Engineer: The target is the transcription regulator PadR N-terminal domain-containing protein from Virgisporangium aliadipatigenens.
Target sequence, numbered sequentially: MRRTTATMKVLTLLAKAGVEDRLWGRRICQLTNLGPGSVYPILERLEREGFVRGYRETEAPSGRPRRRYYELTRDGRLELAEAHATSVRATNGARRSTSFGWAP
Starting nanobody, also numbered sequentially: QVQLQESGGGLVQPGGSLRLSCAASGSTLSDYFNGWYRQAPGKQREPVAISFNPRVIEYAEPVKGRFTISRDNAQNKVYLQMNSLKPEDTAVYYCWLFQVSTLKTSWGQGTQVTVSS

A model of the two together, with the target as the first chain:
């Protein structure tokens, strides 16, 4: 995973979120103070890499489109923890230490 | 920068319990992810328990069901309750905090836990 400041801001924000604090693209832009030209490509890459999942709102209030919410996957949370540990492992053929023995 | 001090380590028999604590000074805990890592002799530091928010806590498989992470906001402390201790749990245990607003990580100096008869 690429660990730019903008990417880490988005990951960190998603890691703080719970079900009641669901985040959609425009809200992520507002809370990170990043533009859509930065946030949406970041979310697309993170989804492709399996660190984030998107899902649609099932019921939307009248007068607006359904939102696409984003959340971290388990792999995304663990990758964030590794990024902030003092030890970042080269992953060429070796298991990362932050993935050691994590419960499924 | 937050200063971290662990305590509560020591020598304990297999099957025993210890409660580690980590005192944070210089800021409140509300802006932090928190966790515990450990390092056994000759091994790399590994995660034990990480709390991302009150509803999202991850435990390493060898400790799940035996260890519980918690915190006390009034005392500005993070805890690791370790039950049913095994010789394999012998390590130096480190408190870990990540401040979300600054993207900065803080480590304690470590506390030794030894599980031996």
The structures and the binding changes discussed here are all a computational model's predictions; none of them has been observed in an experiment.

Engineer: The first variant carries three mutations to that starting nanobody, our first reference: F52→D in CDR2, plus F98→A and L103→R in CDR3. How does it fare?

Analyst: It is computed to be unfavorable, so the reference stays as it is. In the reference, the binder's F52 lies against the target's R77, F98 sits on T12 and H84, and L103 makes only light contact with K9, T12 and H84. The model settles on no reliable placement for the variant, so its new contacts can't be read. One plausible factor is F98→A, which removes most of a large aromatic side chain, but the three mutations can't be separated.

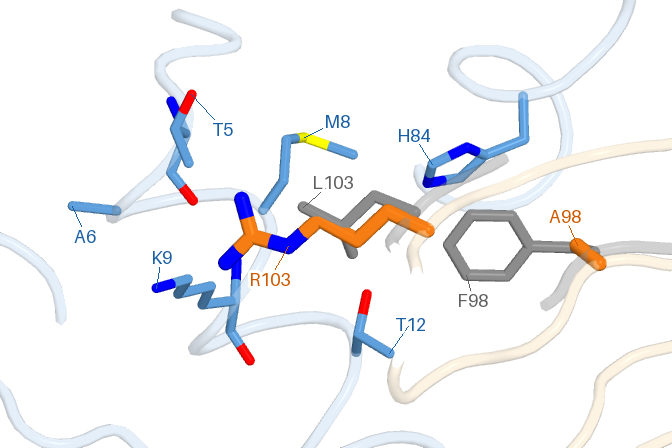
Close-up of L103→R and F98→A laid onto the earlier design's pose, with the old side chains in gray, the new ones in orange and the target's T5, A6, M8, K9, T12 and H84 in blue. Throughout, dashed lines are the polar contacts of just the one model drawn; the text follows the consensus of the predictions, so the two can differ.

Engineer: What about L103→D as a single mutation in CDR3?

Analyst: It is computed to be neutral, about level with the reference, and isn't carried forward. L103 touches the target's K9, T12 and H84 only lightly, and D103 keeps just a faint contact with H84. Elsewhere, the binder's E58 gains contact with the target's L78 while F33 loses K16. The likely reason for so small an effect is that the leucine has little contact to lose.

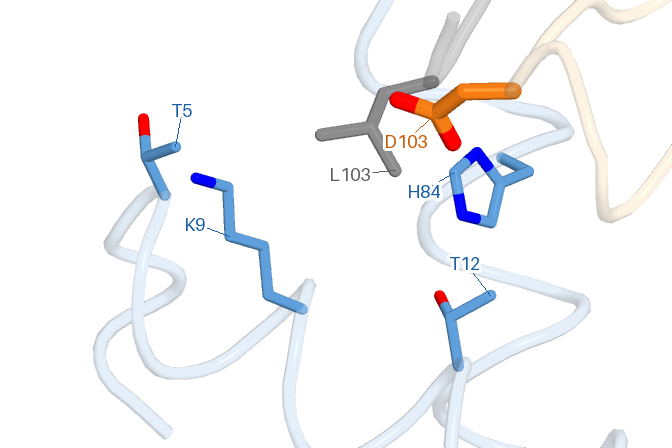
Close-up of L103→D beside the target's T5, K9, T12 and H84.

Engineer: Next, a single mutation in CDR2: F52→Y.

Analyst: This one outperforms the reference in silico and becomes the new reference. F52 rests on the target's R77. Y52 keeps that contact, adds A15 and L80, and its side chain hydrogen-bonds to the backbone of R77 and A81. The pose also shifts, bringing the binder's I50 against A81 and E58 against L78. The inference is simple: tyrosine keeps an aromatic ring and adds a hydroxyl, which phenylalanine lacks, for those hydrogen bonds.

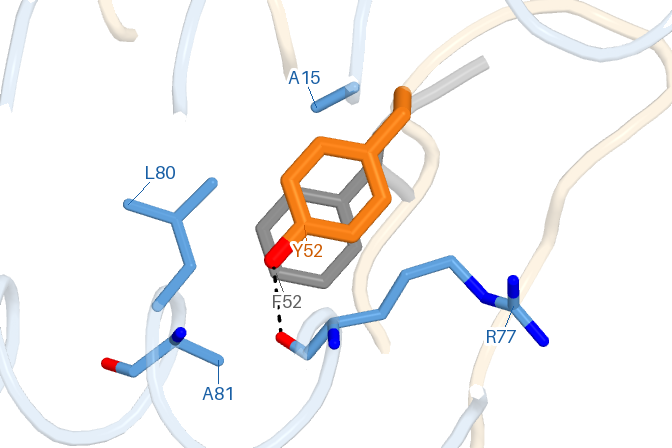
Close-up of F52→Y with the target's A15, R77, L80 and A81.

Engineer: With Y52 in place, consider three mutations in CDR2: N53→S, R55→G and E58→D.

Analyst: The variant comes out far behind in the prediction, and none of the three is kept. In the reference, N53 has light contact with the target's A15, K16 and G18, R55 forms a salt bridge with E20, and E58 forms salt bridges with R74 and R77. The variant has no dependable modelled pose, so we can't say which contacts survive. Glycine certainly can't supply R55's charge, and aspartate, though still acidic, is shorter than glutamate. Either could contribute; the bundle doesn't tell us which matters.

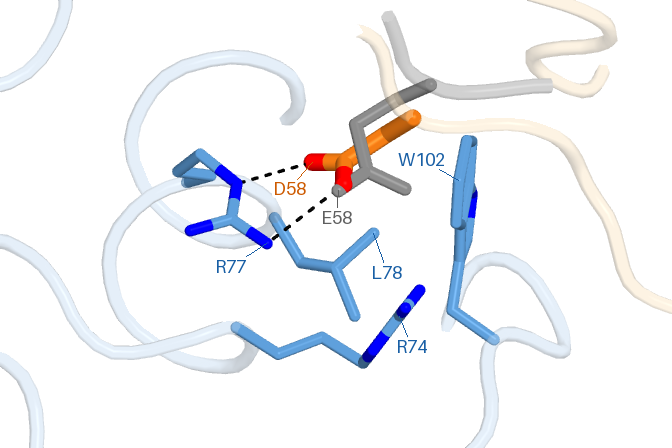
Close-up of E58→D with the target's R74, R77, L78 and W102.

Engineer: Another set of three: R55→D and V56→I in CDR2, with L103→G in CDR3.

Analyst: That set is computed to be favorable, and all three mutations join Y52 in the new reference. R55 gives up its salt bridge with the target's E20, and D55 finds no lasting contact in its place. I56 stays against R77, as V56 did. L103 had been lying on K9 and T12; G103 instead uses its backbone to hydrogen-bond with the target's S99, F100 and G101. F98 also gains contact with W102. Those new backbone bonds may help offset the lost salt bridge, but the gain belongs to the set, not to any one member.

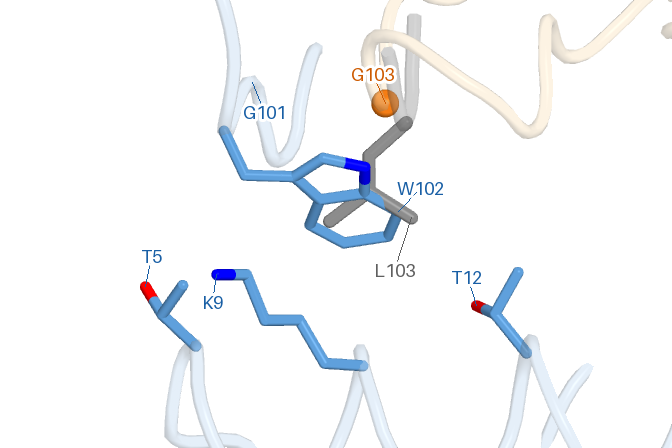
Close-up of L103→G with the target's T5, K9, T12, G101 and W102.

Engineer: Now Y52→F and I56→R in CDR2, together with S101→A in CDR3.

Analyst: It underperforms in silico by a wide margin, so the reference is unchanged. F52 still touches the target's R77 but loses A15, L80 and the tyrosine's hydrogen bonds to the backbone of R77 and A81. R56 also stays on R77, now as one positive charge beside another. S101 had only a light contact with W102 and A103, and A101 has none that lasts. The pose shifts, and a new salt bridge from the binder's D31 to the target's K16 doesn't rescue the prediction. Repulsion between R56 and R77 is a reasonable suspect, though not an isolated one.

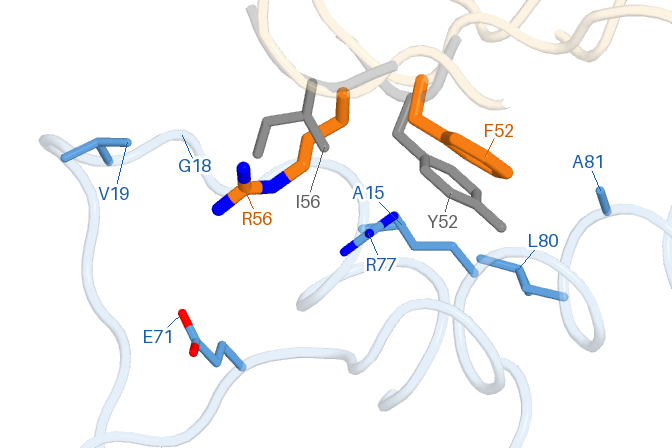
Close-up of Y52→F and I56→R with the target's A15, G18, V19, E71, R77, L80 and A81.

Engineer: How about F33→M in CDR1, E58→D in CDR2 and T105→V in CDR3?

Analyst: The combination is computed to be strongly unfavorable, and the reference stands. There, F33 packs against the target's T12, A15 and K16, E58 pairs with R74 and R77, and T105 lightly touches H84, S97, T98 and S99. No trustworthy pose emerges for the variant. The shorter acid at 58 may be less able to serve both arginines, but F33→M and T105→V changed at the same time.

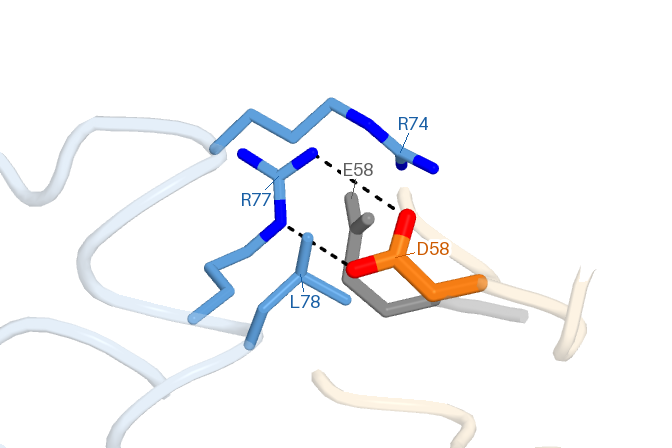
Close-up of E58→D with the target's R74, R77 and L78.

Engineer: And S30→I in CDR1, Y52→N in CDR2 and F98→K in CDR3?

Analyst: It comes out far behind in the prediction; nothing is carried forward. S30 has no lasting target contact in the reference. Y52 has its contacts with A15, R77 and L80 and its backbone hydrogen bonds, while F98 lies among the target's T12, H84, F100 and W102. The model gives no firm placement for the variant. A likely problem is that F98→K puts a charged, flexible chain where an aromatic ring had been, but Y52→N also removes a ring, so the blame can't be assigned.

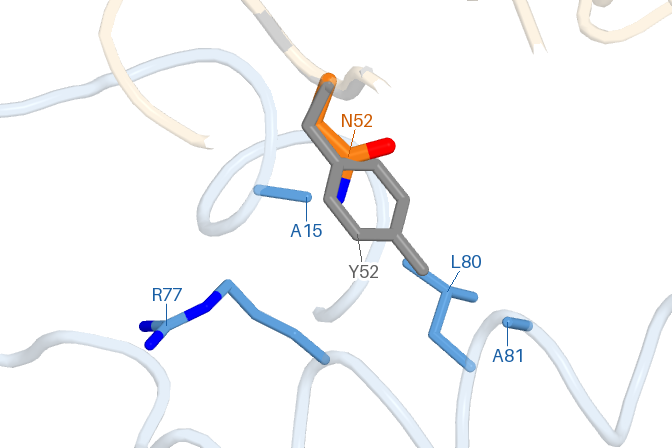
Close-up of Y52→N laid onto the earlier design's pose, with the target's A15, R77, L80 and A81.

Engineer: What does F98→L do as a single mutation in CDR3?

Analyst: By itself it is computed to be strongly unfavorable, and F98 stays. The phenylalanine touches the target's T12, H84, F100 and W102; with leucine, the model no longer commits to a pose. Leucine is greasy too, but it has no aromatic ring to set against H84, F100 and W102, which may be why it fails as a substitute in this reference.

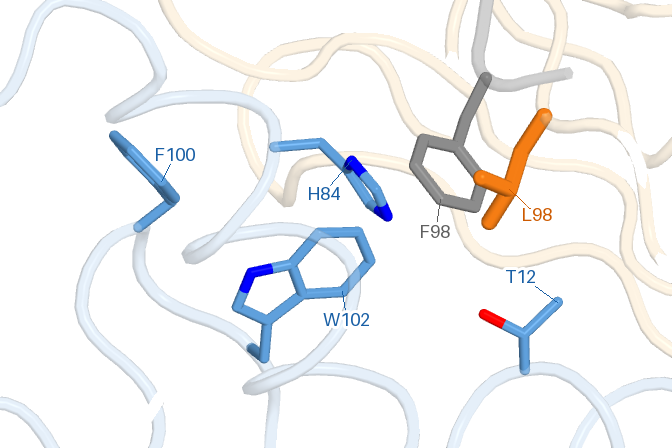
Close-up of F98→L with the target's T12, H84, F100 and W102.

Engineer: And F33→I, a single mutation in CDR1?

Analyst: It underperforms in silico by a large margin, so F33 is retained. F33 covers the target's T12, A15 and K16. The isoleucine variant has no reliable pose from which to read replacement contacts. The smaller side chain may cover that patch less fully in this setting.

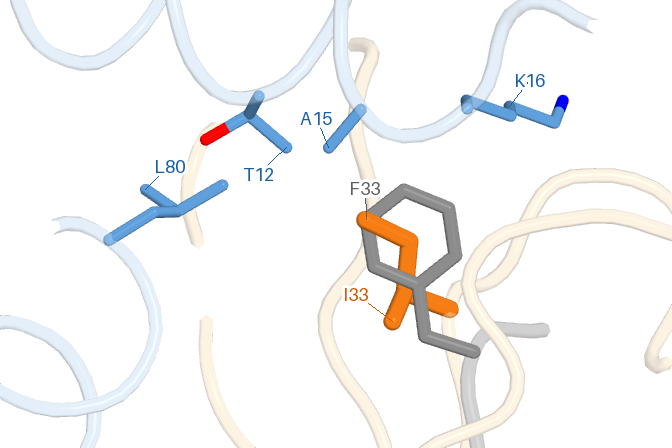
Close-up of F33→I with the target's T12, A15, K16 and L80.

Engineer: Back to CDR2 with Y52→F, N53→D and I56→L.

Analyst: This variant falls far behind in the prediction, and the reference holds. F52 touches the target's R77, L78 and A81 but lacks the tyrosine's hydrogen bonds. N53's side chain had been bonded to the backbone of K16; D53 has no steady contact. L56 still rests on R77, much as I56 did. The whole pose is different, so the comparison isn't purely local, but the loss of polar contacts at 52 and 53 is a plausible contributor.

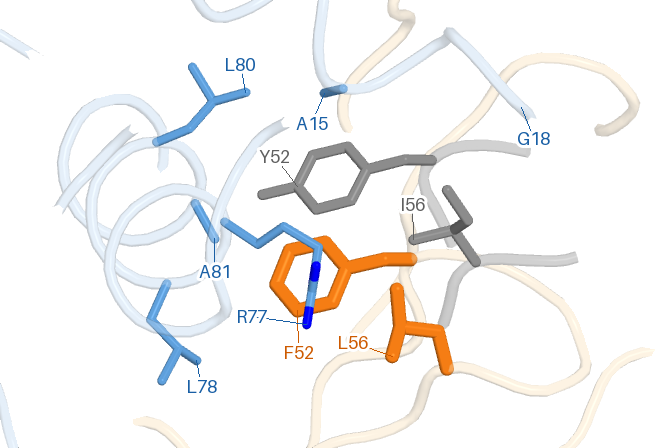
Close-up of Y52→F and I56→L with the target's A15, G18, R77, L78, L80 and A81.

Engineer: Next, E58→L in CDR2 with W96→N and G103→W in CDR3.

Analyst: It is computed to be strongly unfavorable, and all three are dropped. L58 still packs against the target's R74 and R77, and adds L78, but both salt bridges are gone. W96 had covered H84; N96 makes no steady contact. W103 reaches M8 and T12 at the cost of G103's backbone bonds to S99, F100 and G101. The pose shifts, and new contacts from F33, T105 and W107 to H84 and A85 don't make up the difference. Leucine has no charge to offer two arginines, which may be part of the cause.

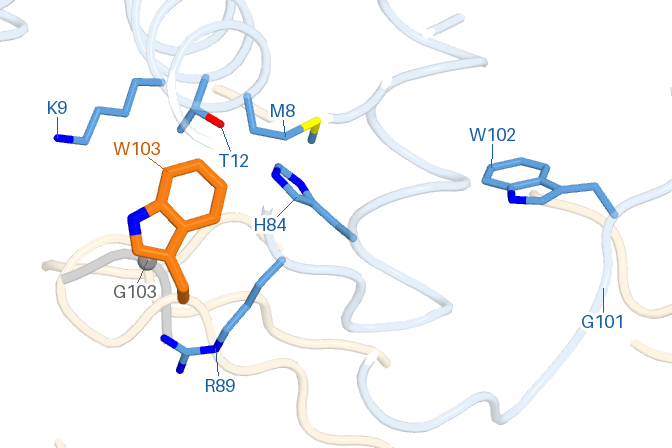
Close-up of G103→W with the target's M8, K9, T12, H84, R89, G101 and W102.

Engineer: What about the single CDR3 mutation T105→S?

Analyst: The prediction puts it about level with the reference, so it isn't adopted. T105 has light contact with the target's H84, S97, T98 and S99, and S105 keeps only the one with H84. The binder's R45 gains V88 but loses its backbone hydrogen bond to R89, and N53 loses its bond to the backbone of K16. Both residues are small and carry a hydroxyl, which fits the lack of a clear change.

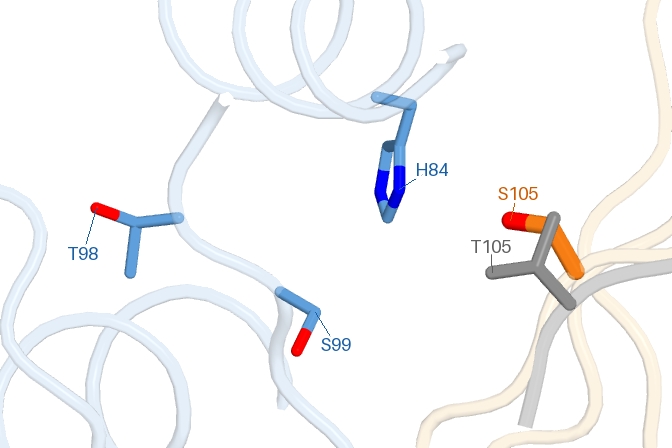
Close-up of T105→S with the target's H84, T98 and S99.

Engineer: Now F33→I, F98→L and T105→S combined in one variant.

Analyst: Together they outperform the reference in silico, and all three are carried forward. I33 rests on the target's A15 and K16, giving up T12. L98 packs on T12, L80 and H84, leaving F100 and W102. S105 now hydrogen-bonds to H84. The pose shifts: Y32's backbone bonds to K16, and N53's side chain bonds to the backbone of A15, while Y37, P47 and Y52 each lose a contact. Since F33→I and F98→L were each strongly unfavorable alone and T105→S was neutral, the benefit appears to depend on the combination. The contacts don't show exactly why.

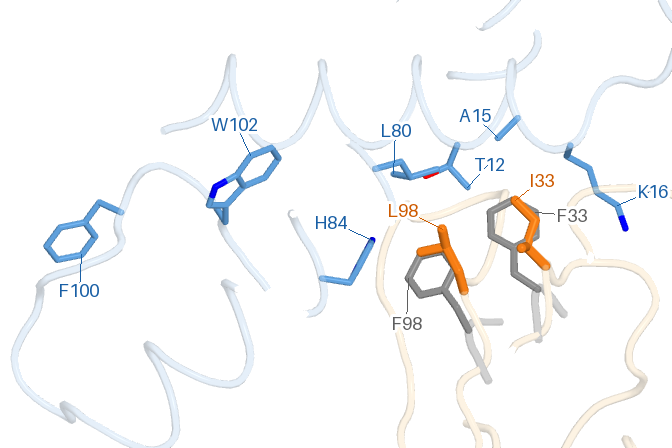
Close-up of F98→L and F33→I with the target's T12, A15, K16, L80, H84, F100 and W102.

Engineer: On that reference, try Y52→M and I56→Y in CDR2 with Q99→Y in CDR3.

Analyst: It comes out behind in the prediction, and the reference remains. M52 packs on the target's A15, R77 and L80 but loses Y52's hydrogen bond to the backbone of R77. Y56 stays on R77, and Y99 touches T12 as lightly as Q99 did. The pose shifts; D31 gains a salt bridge with K16, while Y32 loses its backbone bond to that same residue. Methionine's lack of a hydroxyl may matter here, though three changes are mixed together.

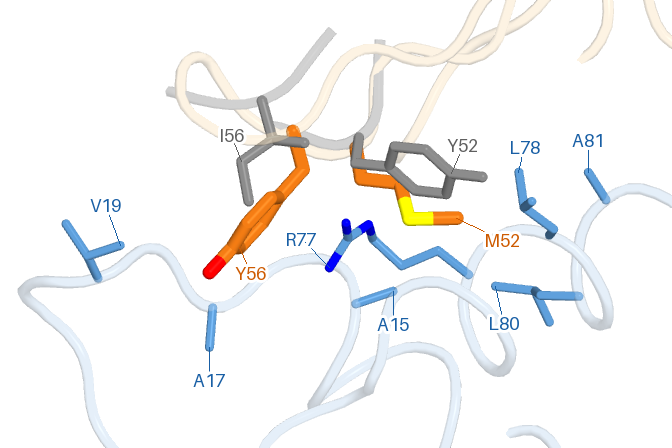
Close-up of Y52→M and I56→Y with the target's A15, A17, V19, R77, L78, L80 and A81.

Engineer: And L98→M, a single mutation in CDR3?

Analyst: It is computed to be strongly unfavorable, so L98 stays. M98 touches the same target residues as L98: T12, L80 and H84. I50, Y52 and E58 even gain contact with W102, while S105 loses its packing on H84. These contacts don't account for so large a drop.

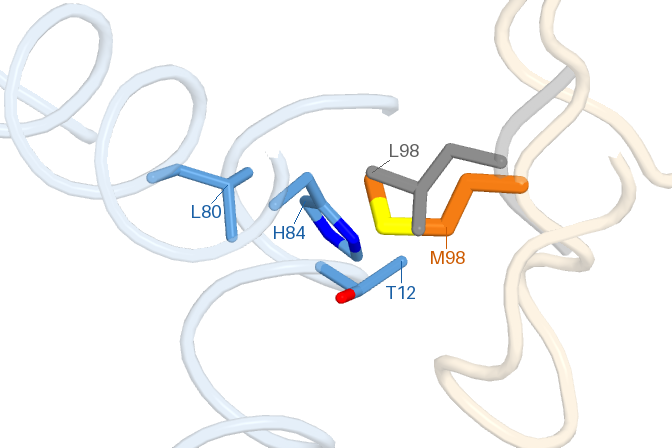
Close-up of L98→M with the target's T12, L80 and H84.

Engineer: Which design is the overall best, then?

Analyst: The reference that came from combining F33→I, F98→L and T105→S. It also carries F52→Y, R55→D, V56→I and L103→G, and is computed to be far more favorable than the starting nanobody.
Final nanobody sequence: QVQLQESGGGLVQPGGSLRLSCAASGSTLSDYINGWYRQAPGKQREPVAISYNPDIIEYAEPVKGRFTISRDNAQNKVYLQMNSLKPEDTAVYYCWLLQVSTGKSSWGQGTQVTVSS

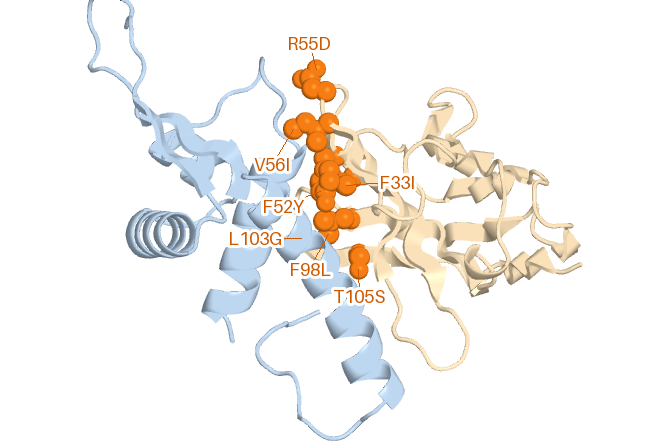
The whole final complex, with the target in pale blue, the binder in pale orange and the side chains that differ from the start as orange spheres.

Engineer: What does this target want from a binder?

Analyst: The predictions favor a close fit to its helices, with polar groups placed at particular points. Position 52 gives the clearest lesson: tyrosine beats phenylalanine in a direct comparison, combining ring contact with a hydrogen bond to the backbone of the target's R77. Position 58 favors glutamate, which pairs with R77; aspartate and leucine appear only in losing sets, so the evidence is suggestive.

At 98, leucine packs on T12, L80 and H84, but it is favored only alongside I33 and S105. Methionine is a poor swap there, and alanine and lysine appear only in losing sets. At 33, isoleucine likewise needs its partners. S105 adds a hydrogen bond to H84, and W96 offers a broad aromatic surface to the same histidine.

N53 suits the backbone of A15 and A17, and in the final model D55 bonds to the backbone of V19. I56 lies on R77, where a greasy side chain seems safer than a positive one. Glycine at 103 came in with a winning set, while arginine and tryptophan there came in losing ones.

So the predictions advise against adding positive charge near R77, giving up the acid at 58 or the hydroxyl at 52, and judging 33 or 98 without regard to their neighbors. A mutation that fails alone may still be favored in the right company.